Biochemist: The target is an Abi family protein from Bacteroidota: MVTEDIKLILKNLIKSGILPKTMSTRKVVEYLNSKEYHRAKLYLPEFKELLGRRRIGADKNFEFDTLKVIEFEMELQGTISFPVN

The starting nanobody, numbered sequentially along its chain, is: QVQLVESGGGLVQAGGSLRLSCAASGRTSDLDITGWFRQAPGKEREIVGAINSFFDNTYYADSVRGRVTISRDYAQNTVYLQMNSLKPEDTAVYYCAAGNLRSLGSGPGGDPFIYWGQGTQVTVSS

Modelled complex:
Amino acid sequence: MVTEDIKLILKNLIKSGILPKTMSTRKVVEYLNSKEYHRAKLYLPEFKELLGRRRIGADKNFEFDTLKVIEFEMELQGTISFPVN
Amino acid sequence: QVQLVESGGGLVQAGGSLRLSCAASGRTSDLDITGWFRQAPGKEREIVGAINSFFDNTYYADSVRGRVTISRDYAQNTVYLQMNSLKPEDTAVYYCAAGNLRSLGSGPGGDPFIYWGQGTQVTVSS
């Protein structure tokens, strides 16, 4: 499938080290480059599973799964469609 | 539109060194990844390494690890591939390629490398 082919390509780019496994909140905001997806928005509960958000340490420091962030951006631009339940 | 021009290829003896250059022109402000690829006769094109300015990381393929370095000169809009300890097996046409990681879906199959140079021949004699 086109979507599964894209996921495989991204996984290979991450496995090789061309892309990092995770990105900071700041990098996610920069990557999405959208007024809608600012820092406070990305901390909402729906983005935990959607973007693979995890807390780093005791403070409000978070990291996000690079694969999920890139796939989300592709969906926003209409490049790929995620399966619906 | 972006144009990439490779230079620095040539004939070199085994054990020698070469530095390849990839000069970019045009709309380069959106470029955030540059890679070096090579293709030997009868083989598939393979990545040699890449420099990612968005995530500030550099990647090298296992076949060249420890023998190559990728660096960037922002003032010249140029990415370099320094190759040392060259072997006959490194003989290939070397290509630079560049892209924008925020446009991954715009290329075929999500490939970040959209713009390609014409290539430069590297020949390593024994």

Structural biologist: Every structure and binding effect we discuss is computed, not measured.

Biochemist: Would you expect N57L, G105L and G107S together to loosen the nanobody's hold on the target?

Structural biologist: No, the predicted hold tightens greatly. In CDR2, N57 hydrogen-bonds to the backbone of target G17 and I18, whereas leucine lies against target I18, L19 and P20. In CDR3, L105 rests on target M74, which glycine only grazes, and neighboring L104 gains target I6 and I9. S107 makes no lasting contact. Added hydrophobic burial probably helps, though the substitutions share the credit. This mutant becomes the parent sequence.

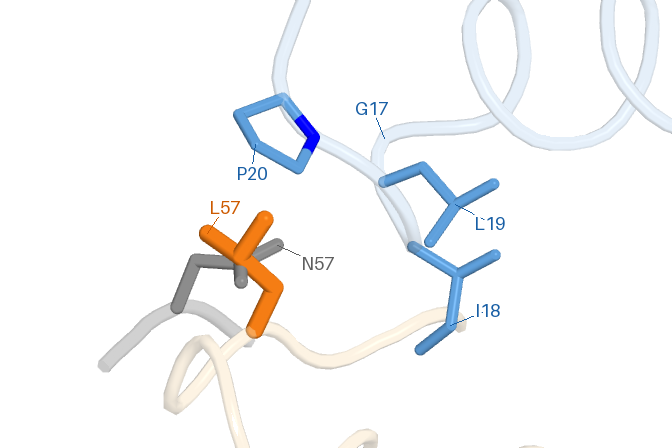
N57L beside target G17, I18, L19 and P20, with the old side chain gray, the new one orange and target residues blue. Dashes in these pictures mark polar contacts in a single prediction; some don't hold up in repeat predictions, and the text doesn't count them.

Biochemist: Can you tell me whether F54Y, F55R and Y59N make it a weaker binder?

Structural biologist: Yes, a far weaker one by prediction, with no reliable placement on the target. In the parent sequence, these CDR2 aromatics cover a broad surface: F54 meets target K27, E30 and Y31, F55 spans L19, P20, M23, K27 and Y31, and Y59 touches S16 and I18. More polar replacements may suit it poorly, but I can't single one out.

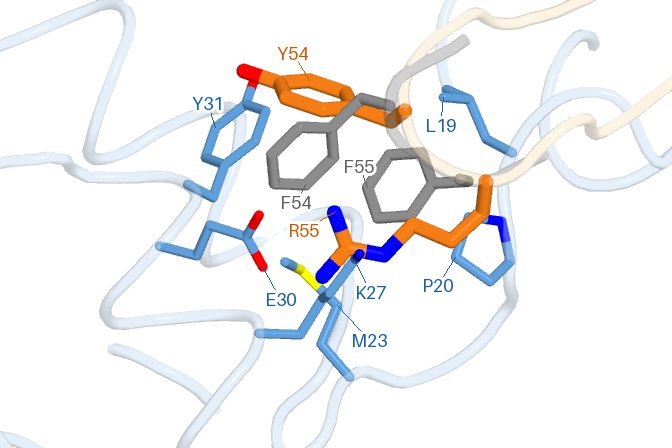
F55R and F54Y laid onto the parent pose, near target L19, P20, M23, K27, E30 and Y31.

Biochemist: Would swapping the parent sequence for the L105A mutant improve our hit?

Structural biologist: No, it's a predicted setback. Alanine loses leucine's contact with target M74 and only brushes target I6, while the binder's R102 lets go of target Q77. A methyl group seems too short here, so L105 stays.

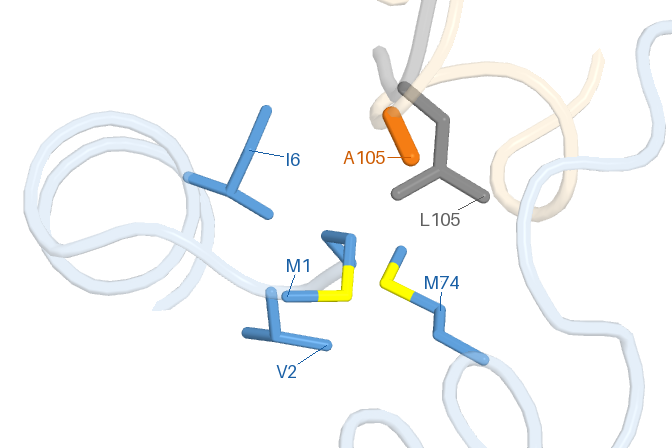
L105A with target M1, V2, I6 and M74.

Biochemist: I only have budget for mutants that improve binding. Does N52W with F55W and L105I qualify?

Structural biologist: It doesn't; predicted binding drops sharply, and no dependable pose emerges. The small N52 normally hydrogen-bonds to the backbone of target I18, with F55 nearby on target L19 and P20. Two tryptophans could crowd that region, and isoleucine might meet target M74 differently from leucine, but their effects can't be separated.

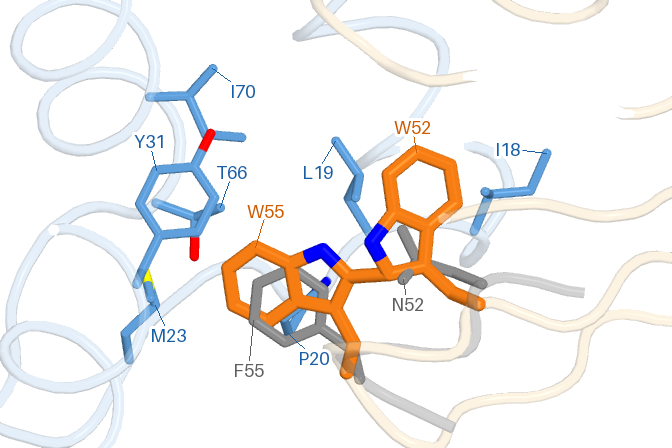
F55W and N52W with target I18, L19, P20, M23 and Y31.

Biochemist: Would F54Y, L57G and L101Y leave it binding any differently from the parent sequence?

Structural biologist: Yes, far more weakly in the prediction, without a credible pose. Glycine removes the side chain covering target I18, L19 and P20. The tyrosines add a hydroxyl where F54 meets target Y31, and bulk where CDR3's L101 meets target L19. Any of these could be responsible.

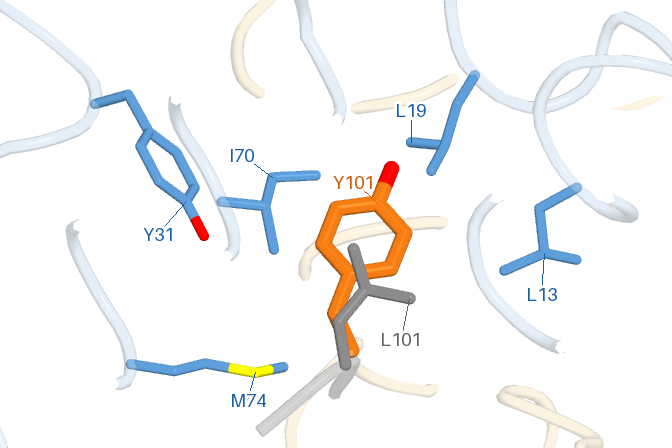
L101Y among target L13, L19, Y31, I70 and M74.

Biochemist: Is F54I alone harmful or helpful to the complex?

Structural biologist: It's predicted to be very harmful, leaving no trustworthy pose. F54 lays its ring against target K27, E30 and Y31, and its backbone hydrogen-bonds to K27. Isoleucine is also hydrophobic, so I infer that shape matters: a branched side chain can't reproduce that flat face.

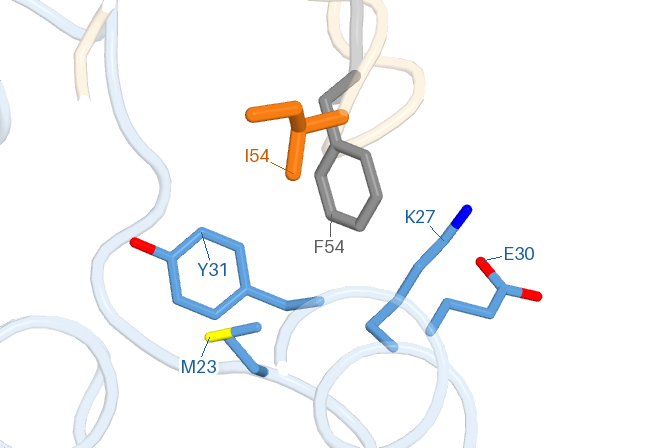
F54I beside target M23, K27, E30 and Y31.

Biochemist: Would you expect A50S, L57M and Y59N to loosen the hold?

Structural biologist: Yes, it loosens in the model. Position 50 scarcely reaches target I18 either way. M57 keeps target L19 and P20 but trades I18 for G17. N59 also leaves I18, touching target G17 and hydrogen-bonding to the backbone of S16. Poorer coverage of I18 may be the cost, although the binder's I33 now reaches it.

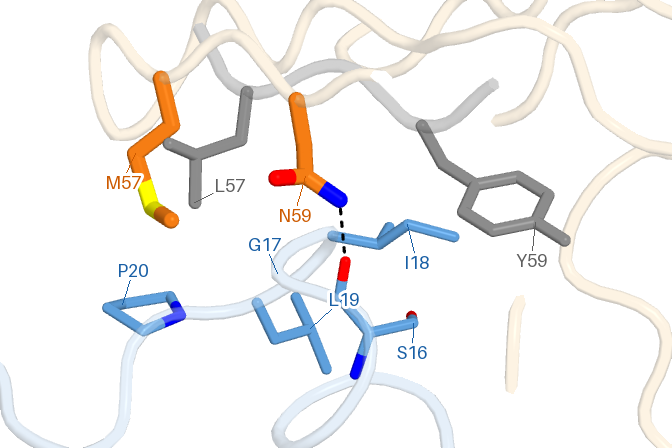
L57M and Y59N along target S16, G17, I18, L19 and P20.

Biochemist: I wonder whether L57T makes it a weaker binder.

Structural biologist: Yes, it's predicted to be weaker. Threonine still touches target I18 and adds a hydrogen bond to its backbone, but gives up L19 and P20. Leucine's nonpolar reach appears to be worth more than that bond.

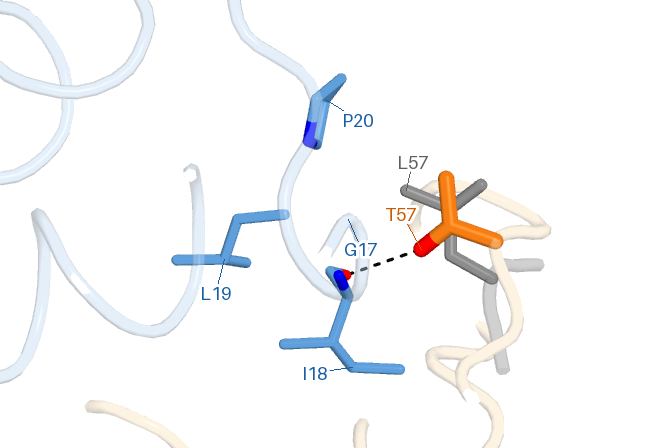
L57T beside target G17, I18, L19 and P20.

Biochemist: Would moving to the Y59R mutant improve our hit?

Structural biologist: No, the prediction is a setback. Tyrosine contacts both S16 and I18 on the target. Arginine keeps S16 and hydrogen-bonds to its backbone, but loses I18. Again, a polar bond seems a poor exchange for hydrophobic contact.

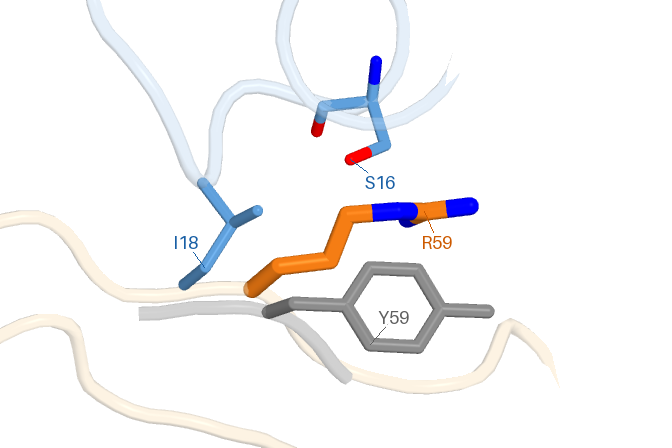
Y59R with target S16 and I18.

Biochemist: Does P112I earn a place in my budget?

Structural biologist: It qualifies; predicted binding goes up. In the parent sequence, this CDR3 proline has no persistent contact with the target. Isoleucine settles against L13 on a target helix, plausibly extending the hydrophobic interface. We carry I112 forward in the parent sequence.

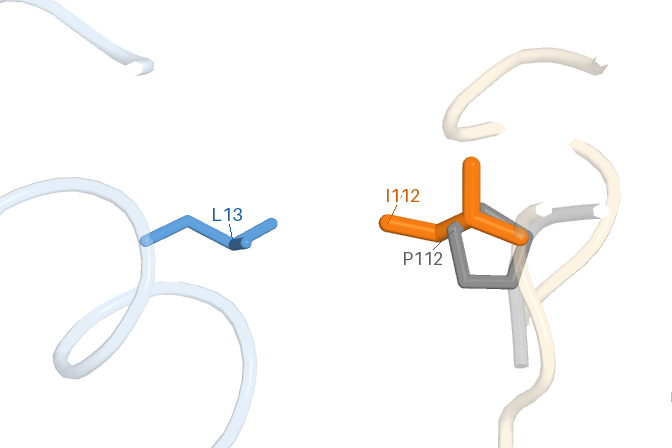
P112I next to target L13.

Biochemist: Would S103G, S106R and D111S change how it binds?

Structural biologist: Yes, it's predicted to bind more strongly. None of these CDR3 positions touches the target consistently, before or after, so contacts don't explain the gain. Loop flexibility or the more positive charge might contribute, but that's conjecture. All three join the parent sequence.

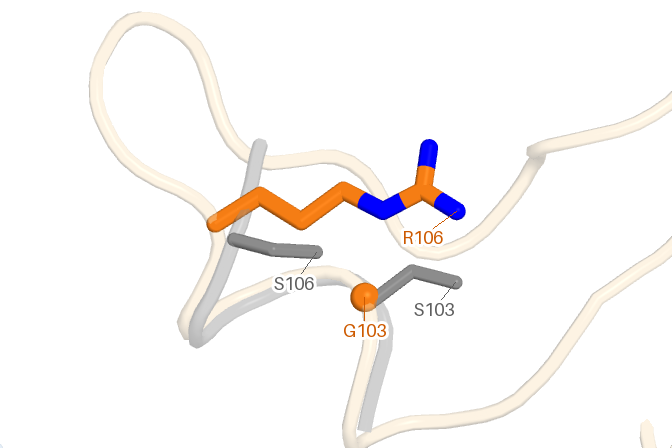
S106R and S103G, with no target residue close enough to draw.

Biochemist: Are T58E, L105G and S111D together harmful or helpful?

Structural biologist: Very harmful by prediction, and the pose shifts. L105 now sits against target M1 and M74, whereas glycine only skims the region around M74. The binder's L101, R102 and L104 lose target I70, Q77 and I6, respectively. Position 58 remains marginal and 111 stays out of contact. I suspect the missing leucine, given L105A, though the added negative charges may matter too.

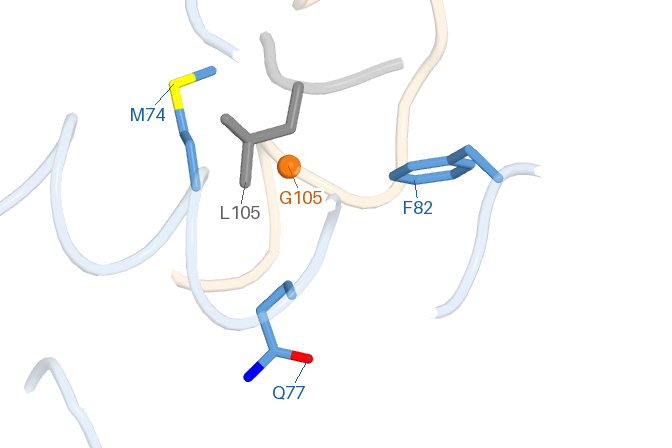
L105G near target M74, Q77 and F82, with the old binder laid onto the new pose.

Biochemist: Would you expect F54L, Y59F and L105A to loosen the hold?

Structural biologist: Yes, the modelled hold loosens greatly. F59 preserves tyrosine's contacts with target S16 and I18. However, L54 loses the backbone hydrogen bond and hardly reaches target K27 and Y31, while A105 only grazes target I6 and M74. The binder's L101 also leaves target L19 and I70. Both loops seem to lose support at once.

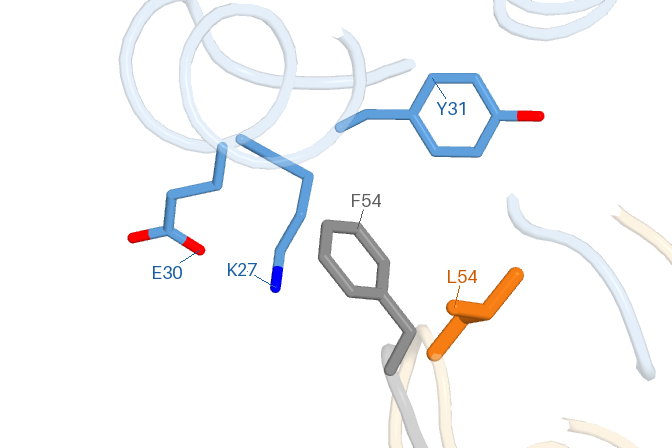
F54L facing target K27, E30 and Y31.

Biochemist: Might L57T, L101F and R102E make it a weaker binder?

Structural biologist: Yes, much weaker in the prediction. T57 again gives up target L19 and P20, and F101 keeps target L19 but loses I70. In the parent sequence, CDR3's R102 forms a salt bridge with target E73 and leans on Q77. Glutamate does neither, and E73 may repel it. L57T is unfavorable alone, so the charge reversal can't take all the blame.

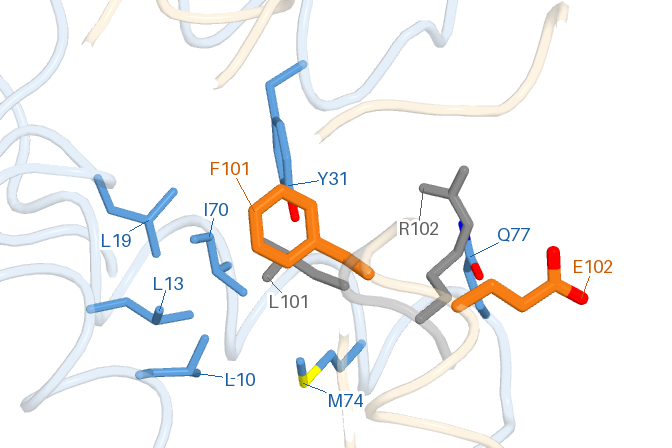
L101F and R102E with target L13, L19, Y31, I70, M74 and Q77.

Biochemist: Would swapping in I51L, F54L and Y59H improve our hit?

Structural biologist: No, that's a predicted setback. Position 51 remains at the fringe of target I18, and H59 retains target S16 and I18. This time L54 keeps its backbone hydrogen bond to target K27, but lies against only Y31, losing the ring's contacts with K27 and E30. That smaller footprint is a plausible cause, though it isn't isolated here.

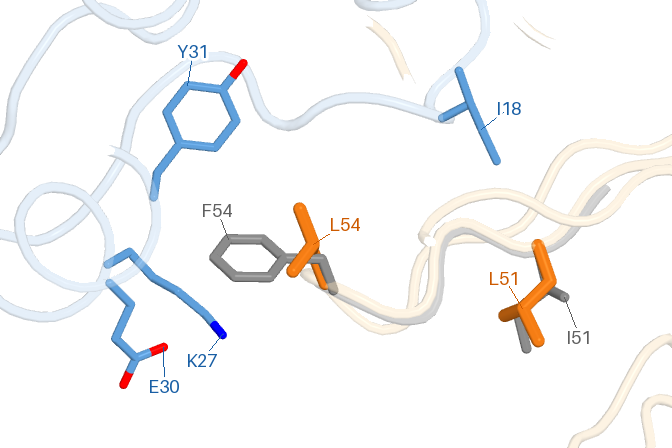
F54L and I51L with target I18, K27, E30 and Y31.

Biochemist: Does N52R qualify for the budget?

Structural biologist: It doesn't; predicted binding falls steeply, with no convincing pose. N52 nestles against target I18 and hydrogen-bonds to its backbone. Arginine can donate hydrogen bonds too, but is probably too long for this space.

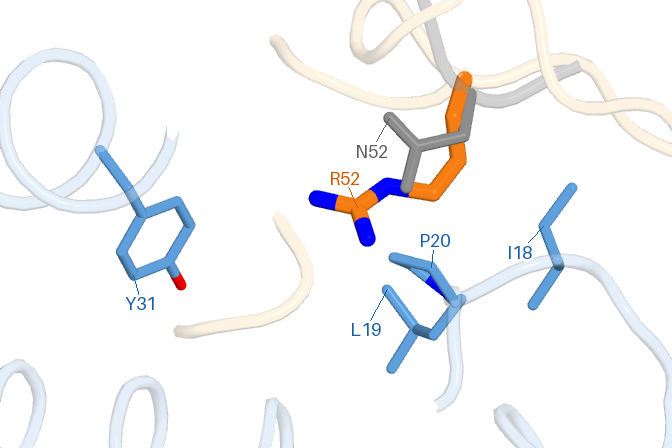
N52R laid onto the parent pose, near target I18, L19, P20 and Y31.

Biochemist: Would N52Y bind any differently from the parent sequence?

Structural biologist: Yes, far more weakly by prediction, and its placement is again unreliable. Tyrosine replaces the compact amide at target I18 with a bulky ring. Taken with the arginine and tryptophan mutants, this suggests little room for a large side chain.

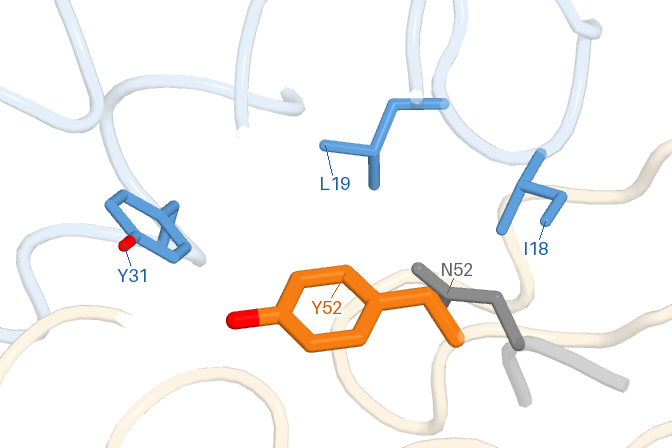
N52Y beside target I18, L19 and Y31.

Biochemist: Which design comes out best overall?

Structural biologist: The parent sequence carrying N57L, S103G, G105L, S106R, G107S, D111S and P112I. It has a confidently modelled interface and is predicted to bind far better than the starting nanobody: QVQLVESGGGLVQAGGSLRLSCAASGRTSDLDITGWFRQAPGKEREIVGAINSFFDLTYYADSVRGRVTISRDYAQNTVYLQMNSLKPEDTAVYYCAAGNLRGLLRSPGGSIFIYWGQGTQVTVSS

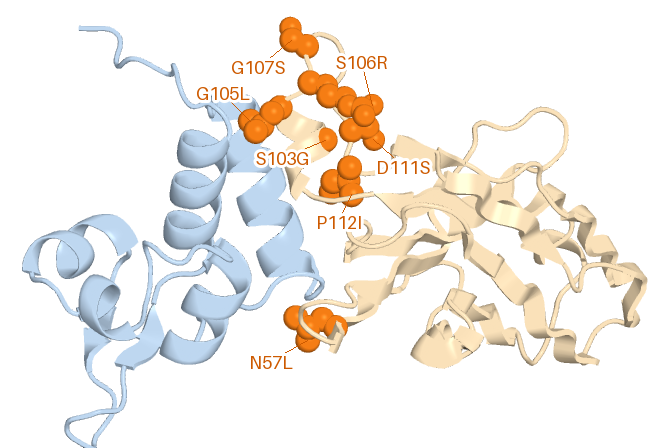
The final complex, with the target pale blue, the binder pale orange and side chains that differ from the start as orange spheres.

Biochemist: So what does this target want from a binder?

Structural biologist: The predictions favor broad hydrophobic coverage with a few well-placed polar contacts. In CDR2, they favor a compact asparagine at 52 for the backbone of target I18, phenylalanine at 54 against target K27, E30 and Y31, leucine at 57 across target I18 to P20, and tyrosine at 59 over target S16 and I18. F55 covers target L19, P20 and M23, though it is never changed alone.

In CDR3, they favor leucine at 105 for target M1 and M74, and isoleucine at 112 for target L13. The model also places L101 on target L19 and I70, L104 on I6, I9 and M74, and a positive R102 opposite E73, although no mutant isolates their contributions.

They argue against bulk at 52, aliphatic replacements at 54, shortening 105, and trading hydrophobic contact at 57 or 59 for a hydrogen bond.